The starting design is a 125-residue nanobody (VHH) that sits with all three CDR loops against its target, the UPF0235 protein HY04AAS1_1378 from Hydrogenobaculum sp.

Target sequence: MILRVKVKPNAKTVSVEQLEDKSLKISIKSPPVNGKANEELIKVLSEFLKVSKSKINIKAGKSSREKLVEIYD

Starting design: EVQLVESGGGVVQPGGSLRLSCAASGFTVSENFMYWYRQAAGIERELIAYILSSGYTYYVDSVKGRFTISRDNSENTMYLQMNSLRAEDTGLYYCARMKPGGKWTPEGGPSGLHWGQGTLVTVSS

The two are predicted to dock like this:
């Protein structure tokens, strides 16, 4: 399964919101240093979807606020 | 006007099955985050399952393998198929839709929900 994700770094609170275009806006506290932001993104998605982090792969856009994220079964 | 109407509740014996319906108007079910909650007497409403607009489904452990969400886009309706019902499944069952601007947080789960009126499920011998 592929999710379109738009990341908002440096947020005060962590949240997940569906936007009008059906992508997920994911607010994270980490700064926009790609390694840290990507780690928190995977953690947040794991909690939101109730799926192991090992089943979450950032397929494209690792250095971008707009990402394609793959969820394995 | 947004409206959610649950139906299909009733009285069944343990081990029985029911299918609940959540008929929606004012929005498209398949384009929204949709939820099933239940409330037993004296307890807060508890999340039991959801389906995201992508079709991804989640079930709490107590219902996993017994309950199944589905959607019928031509009817703009979400369903909950409940099999192998137990006495502890007794309660009011609500469907809900996340409003525009609603958010999920790790601390509070989903917020900003439109609720239906509920349909009663009673599992008794």

All structures and binding outcomes here are predictions, with no measurements behind them. Numbering is sequential along each chain and follows no antibody scheme. Mutations are always in the binder, and the residues it contacts are the target's.

In CDR1, E31 forms a salt bridge with target K22, and F33 rests on Q18, L24 and F48. In CDR2, Y50 and L52 meet target F48, S53 hydrogen-bonds to Q18, Y56 lies against M1 and L49, and Y58 against K50. In CDR3, W104 pairs its backbone with target V16 and nestles among V16, E47 and F48, with K103 and P106 making contacts nearby. This design is the first reference, the running best from which each variant is made and against which it is judged.

Binder K99, in CDR3, has no lasting contact with the target. What does K99P do?

It is predicted to improve binding and becomes the reference. P99 only grazes target Q18, but neighboring P100 now meets E20, and several CDR2 contacts rearrange. Proline restricts the backbone, so the benefit may come from shaping the loop.

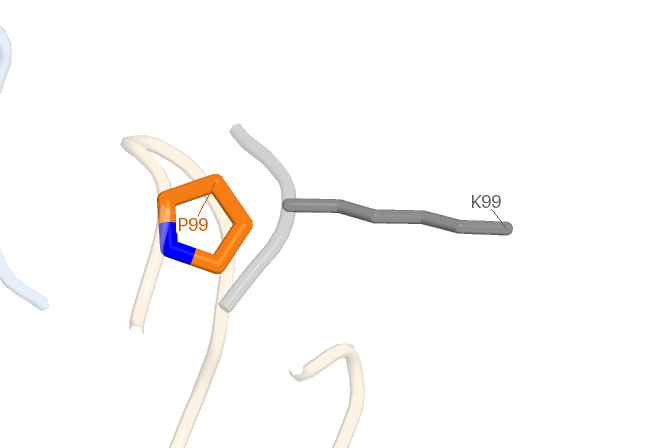
K99P, with the old side chain gray and the new one orange; target residues, blue in close-ups, are too distant to appear here. Here and below, any dashes link polar atoms that lie close in one sampled model; only those that persist from model to model count as bonds in the text.

In this reference, E31 only brushes target Q18 and K22. How does the charge reversal E31R fare?

Predicted binding is about the same, so E31 stays. R31 hydrogen-bonds to the backbone of target E20 and, through its own backbone, to Q18. It also brings a positive charge close to K22, which may offset those bonds.

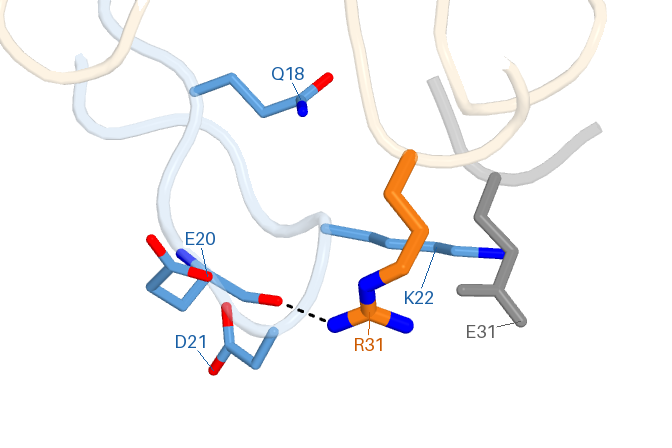
E31R beside target Q18, E20, D21 and K22.

P100 in CDR3 rests against target E20. What follows from P100K?

The mutation is computed to be neutral and is not kept. K100 maintains the contact and adds a salt bridge with E20. Such pairs often barely repay the cost of shedding water and ordering a flexible side chain, as may be true here.

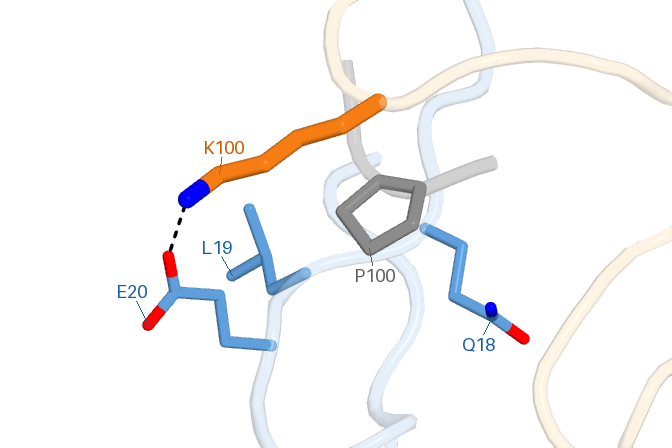
P100K with target Q18, L19 and E20.

F33 touches target L24 and F48, Y50 leans on L49 and bonds to its backbone, and Y56 lies against M1 and V51. What happens with F33L/Y50R/Y56N?

The modelled interface holds roughly level, and the reference stands. L33 contacts target Q18 and F48, R50 bonds to the F48 backbone, and N56 retains M1. The replacements seem to cover for the aromatic rings, though their separate effects are unknown.

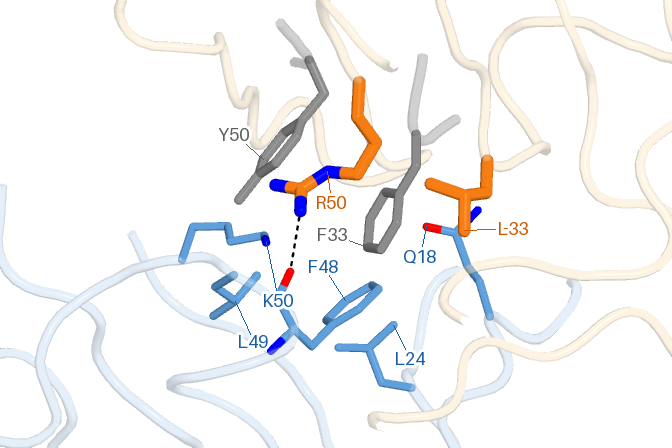
F33L/Y50R among target Q18, L24, F48, L49 and K50.

What if F33S alone removes the CDR1 ring that lies on target L24 and F48?

There is no clear predicted gain or loss, and F33 remains. S33 gives up those contacts and hydrogen-bonds to target Q18, as does binder S53, while L52 reaches F48. These additions may compensate for the missing ring.

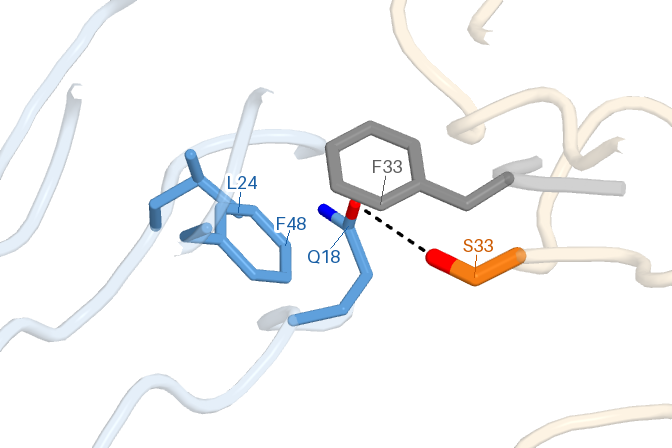
F33S facing target Q18, L24 and F48.

K103 in CDR3 lies along target E17. Does K103R make a difference?

Computed binding hardly changes, so lysine stays. R103 instead contacts target S15 and hydrogen-bonds to it. One long, positive side chain apparently replaces another with a contact of similar worth.

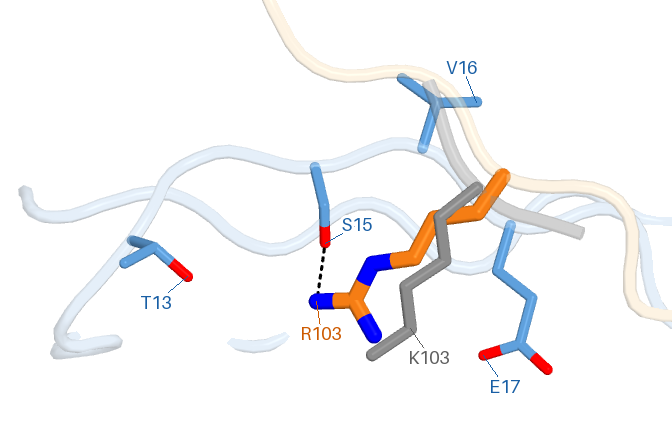
K103R near target T13, S15, V16 and E17.

S54 in CDR2 touches target M1. How does the much larger side chain of S54Y do?

It is predicted to leave binding much as it was and is not carried forward. Y54 spreads over target M1, L3 and L24 and bonds to the K22 backbone, while binder Y50 trades L49 for F48. The contacts do not explain why the extra coverage brings no benefit.

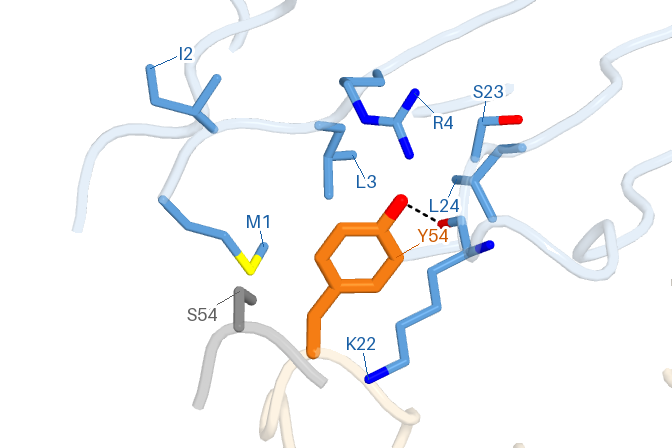
S54Y with target residues including M1, L3, K22 and L24.

Y56 contacts target M1 and V51, G101 skims E17 and Q18, and W104 sits among V16, E47 and F48. What comes of Y56N/G101F/W104S?

The result is a large predicted loss, and the variant is dropped. It cannot be placed reliably on the target, so no new contacts can be described. Removing the big tryptophan ring is a plausible cause, but crowding at position 101 or the change at 56 could contribute.

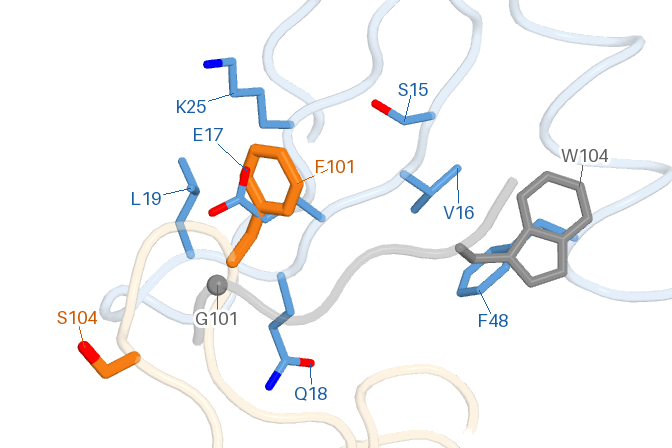
G101F/W104S laid onto the earlier design's pose, near target V16, E17, Q18 and F48.

Y35 in CDR1 has only glancing contact with target F48, as G101 does with E17 and Q18, while W104 engages V16, E47 and F48. What is the effect of Y35V/G101K/W104V?

It is computed to be strongly unfavorable and is discarded. Again no dependable pose emerges. Valine is hydrophobic but may be too short to stand in for tryptophan. Both this variant and the previous one also replace G101, however, so neither isolates position 104.

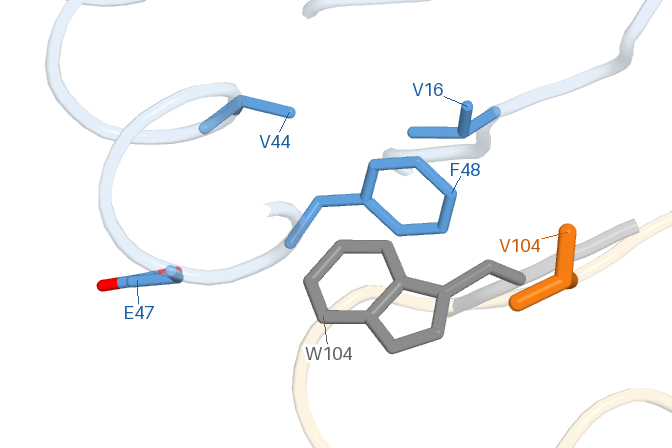
W104V with target V16, V44, E47 and F48.

K103 carries a positive charge and touches acidic target E17. What happens when K103Y removes that charge?

The modelled interface is essentially unchanged, and the reference is retained. Y103 lies against E17 as lysine did. Since lysine, arginine and tyrosine perform alike, charge seems to matter little here.

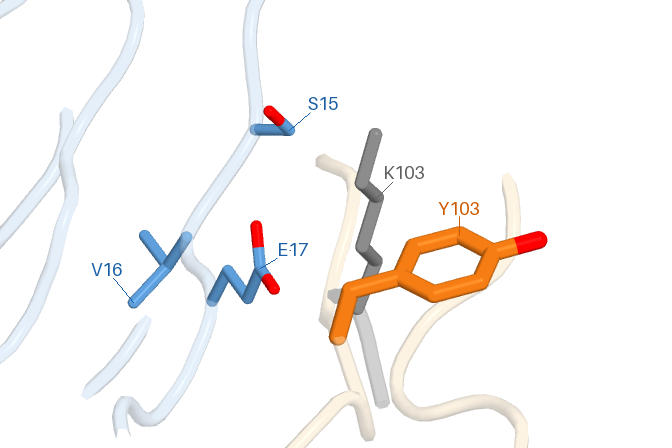
K103Y alongside target S15, V16 and E17.

How does F33N fare, putting an amide where a ring contacts target L24 and F48?

It is predicted to impair binding and is set aside. N33 touches and hydrogen-bonds to target Q18 but leaves L24 and F48, and binder S54, Y56 and P100 lose contacts too. Serine was tolerated, so ring loss alone is no explanation; asparagine may unsettle the surrounding fit more.

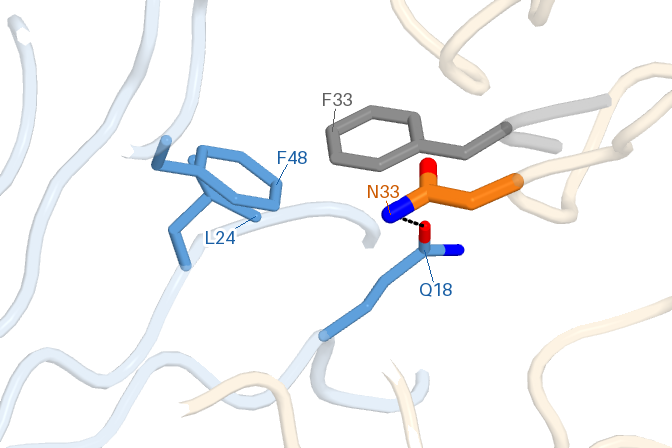
F33N opposite target Q18, L24 and F48.

T105 in CDR3 lies just within reach of target V14 and S15. What does T105W bring?

The modelled interface deteriorates, so threonine stays. W105 settles against target S15 and no contact is lost, which leaves the result unexplained by contacts. The bulky ring might strain the loop.

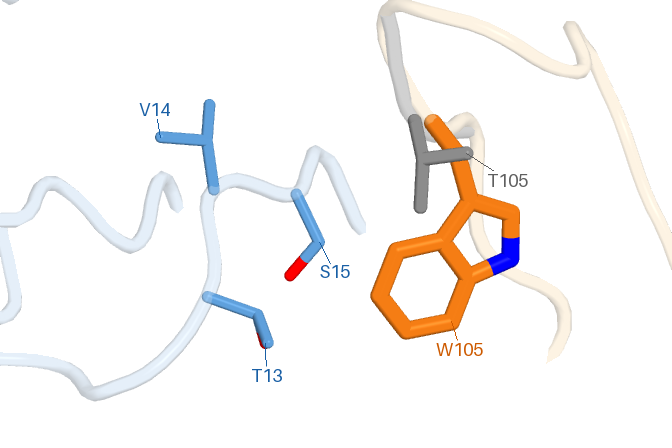
T105W next to target T13, V14 and S15.

F33W enlarges the ring that rests on target L24 and F48. How does it compare?

This mutation is computed to be favorable and joins K99P in the reference. W33 keeps both contacts, extends to target V16, E17 and Q18, and hydrogen-bonds to Q18. Tryptophan probably suits this mixed surface by combining hydrophobic coverage with a polar bond, whereas the other residues tried here supply only one or the other.

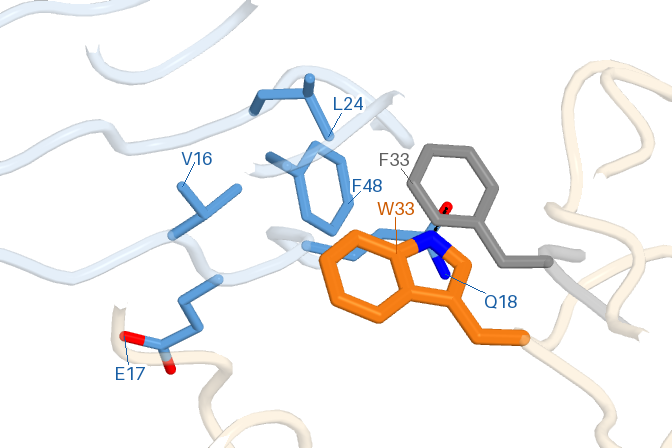
F33W amid target V16, E17, Q18, L24 and F48.

S53 now hydrogen-bonds to target Q18, Y58 rests on K50, and G101 grazes E17. Where does S53E/Y58N/G101N lead?

It leads to a large predicted loss and is not kept. E53 only brushes target Q18 and K22, N58 bonds to the backbones of L49 and K50, and N101 finds no stable partner. Binder E31 and W33 also lose contacts. The new bonds may be poor compensation for the serine's bond, the tyrosine's packing or the glycine's flexibility, but the causes cannot be separated.

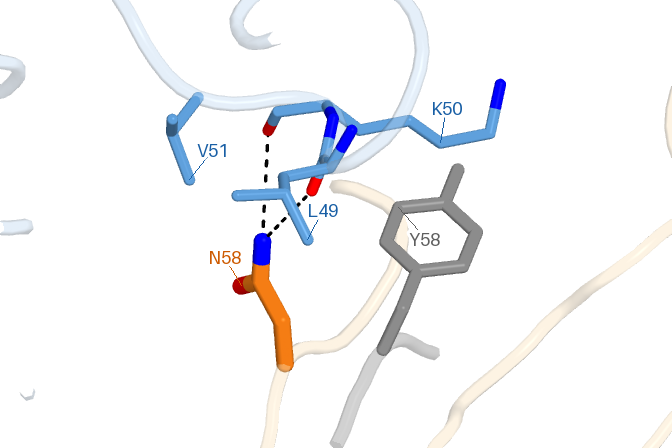
Y58N beside target L49, K50 and V51.

L52 in CDR2 sits against target F48. What does L52F do on its own?

It is predicted to impair binding severely, and the reference keeps leucine. F52 touches target M1 and L49 as well as F48, while binder W33 loses V16. These contacts do not account for so large a loss; perhaps the rigid ring fits poorly among its present neighbors.

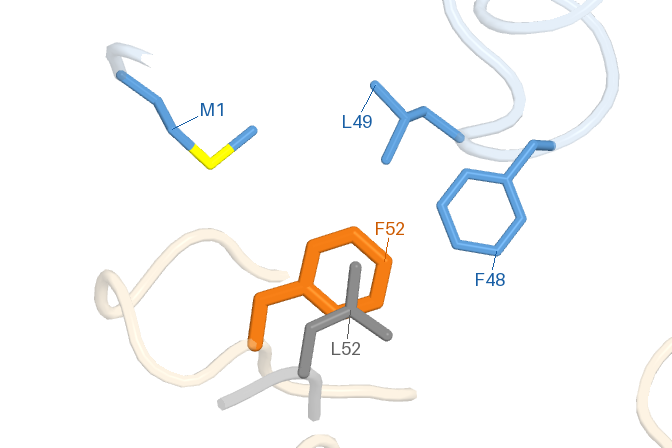
L52F with target M1, F48 and L49.

W104 pairs backbones with target V16 and covers V16, E47 and F48. How does W104M fare?

The modelled interface deteriorates sharply, and tryptophan stays. M104 preserves the backbone bond, but its packing shrinks to target F48 and the binder's pose shifts. This single mutation isolates position 104, suggesting that the broad, flat ring anchors the binder in a way a flexible hydrophobic chain cannot.

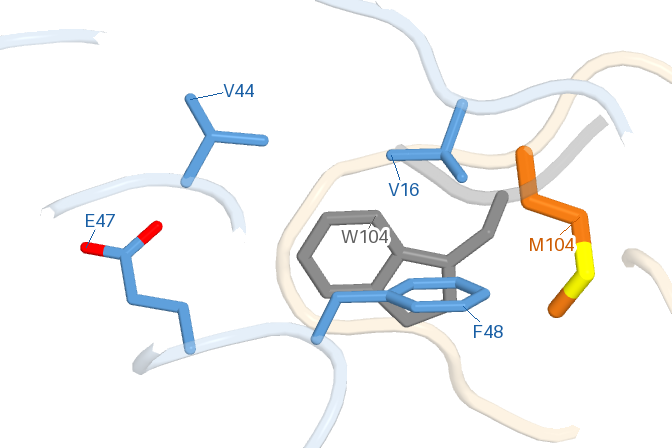
W104M among target V16, V44, E47 and F48.

L52 touches target F48, Y56 contacts M1 and L49 and bonds to the L49 backbone, and M98 in CDR3 has no regular target partner. What results from L52F/Y56F/M98F?

The combination gives a predicted gain and becomes the reference. F52 lies on target M1 and L49, and F56 on M1, V51, I71 and D73. F98 contacts Q18 and F48, bonding to Q18 through its backbone, while binder W33 gains L3 and loses V16.

L52F alone was strongly unfavorable in the model, so its companions either accommodate or outweigh it. Possibly F98 takes over at target F48 while the CDR2 rings settle around M1, but no single mutation can be credited.

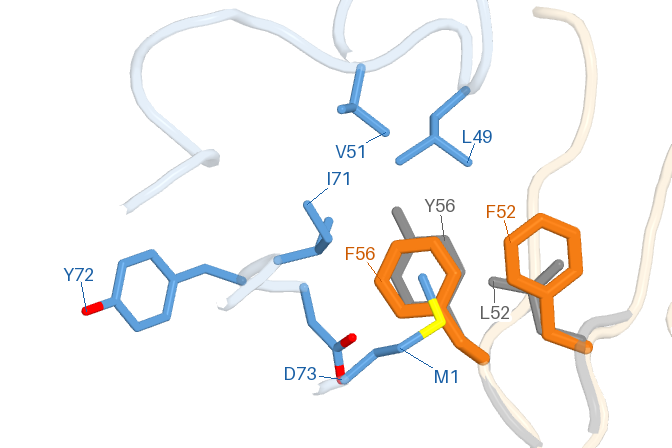
L52F/Y56F, with the old binder laid onto the new pose, near target M1, L49, V51, I71 and D73.

E31 bonds through its backbone to target K22, W104 covers V16, E47 and F48, and P106 rests on V14. What does E31D/W104Y/P106K do?

It is computed to be highly unfavorable, and the reference stands. D31 keeps the bond to K22. Y104 holds on to target V16 and F48 but loses E47, and K106 only skims V14 and E47. The smaller ring is a likely contributor, in line with W104M, though losing the proline may matter too.

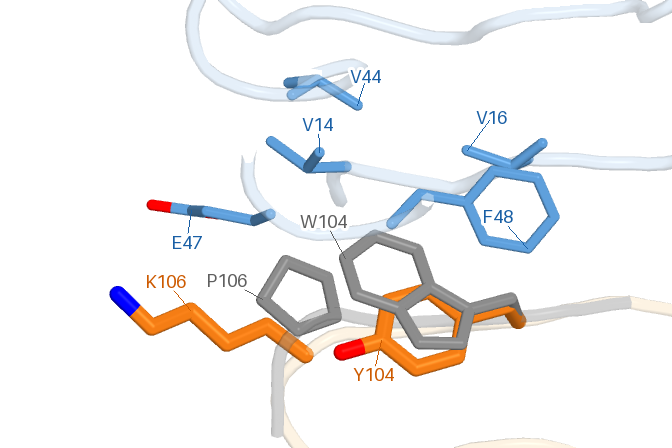
W104Y/P106K with target V14, V16, V44, E47 and F48.

The best design overall is F33W/L52F/Y56F/M98F/K99P, with a confidently modelled interface and a large predicted gain over the start.

Final design: EVQLVESGGGVVQPGGSLRLSCAASGFTVSENWMYWYRQAAGIERELIAYIFSSGFTYYVDSVKGRFTISRDNSENTMYLQMNSLRAEDTGLYYCARFPPGGKWTPEGGPSGLHWGQGTLVTVSS

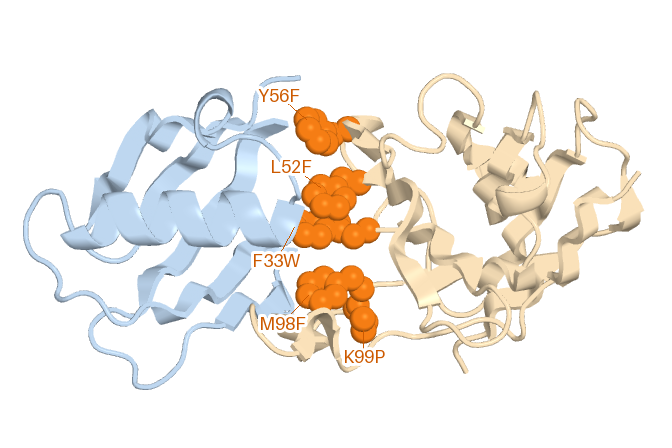
The final complex, with the target pale blue, the binder pale orange and side chains that differ from the start as orange spheres.

For this target, the predictions favor aromatic coverage of the hydrophobic surface around V16, L24 and F48, extending toward M1, L49 and V51. Binder position 104 calls for tryptophan, as every variant replacing it brings a large predicted loss. Tryptophan is also the best residue tried at 33, where it ends up against target L3, L24 and F48. Phenylalanines at 52, 56 and 98 are favored as a set, and proline at 99 probably helps shape CDR3. That loop supplies backbone hydrogen bonds from F98, G101 and G102 to target Q18, and from W104 to V16.

The predictions argue against smaller residues at 104, asparagine at 33, tryptophan at 105 and phenylalanine at 52 without its companions. Keeping binder S53, Y58, G101 and P106 is prudent, although they were changed only in combinations. Binder positions 31, 54, 100 and 103 tolerate the single mutations tried, but an added salt bridge, hydrogen bond or ring there brings no predicted gain.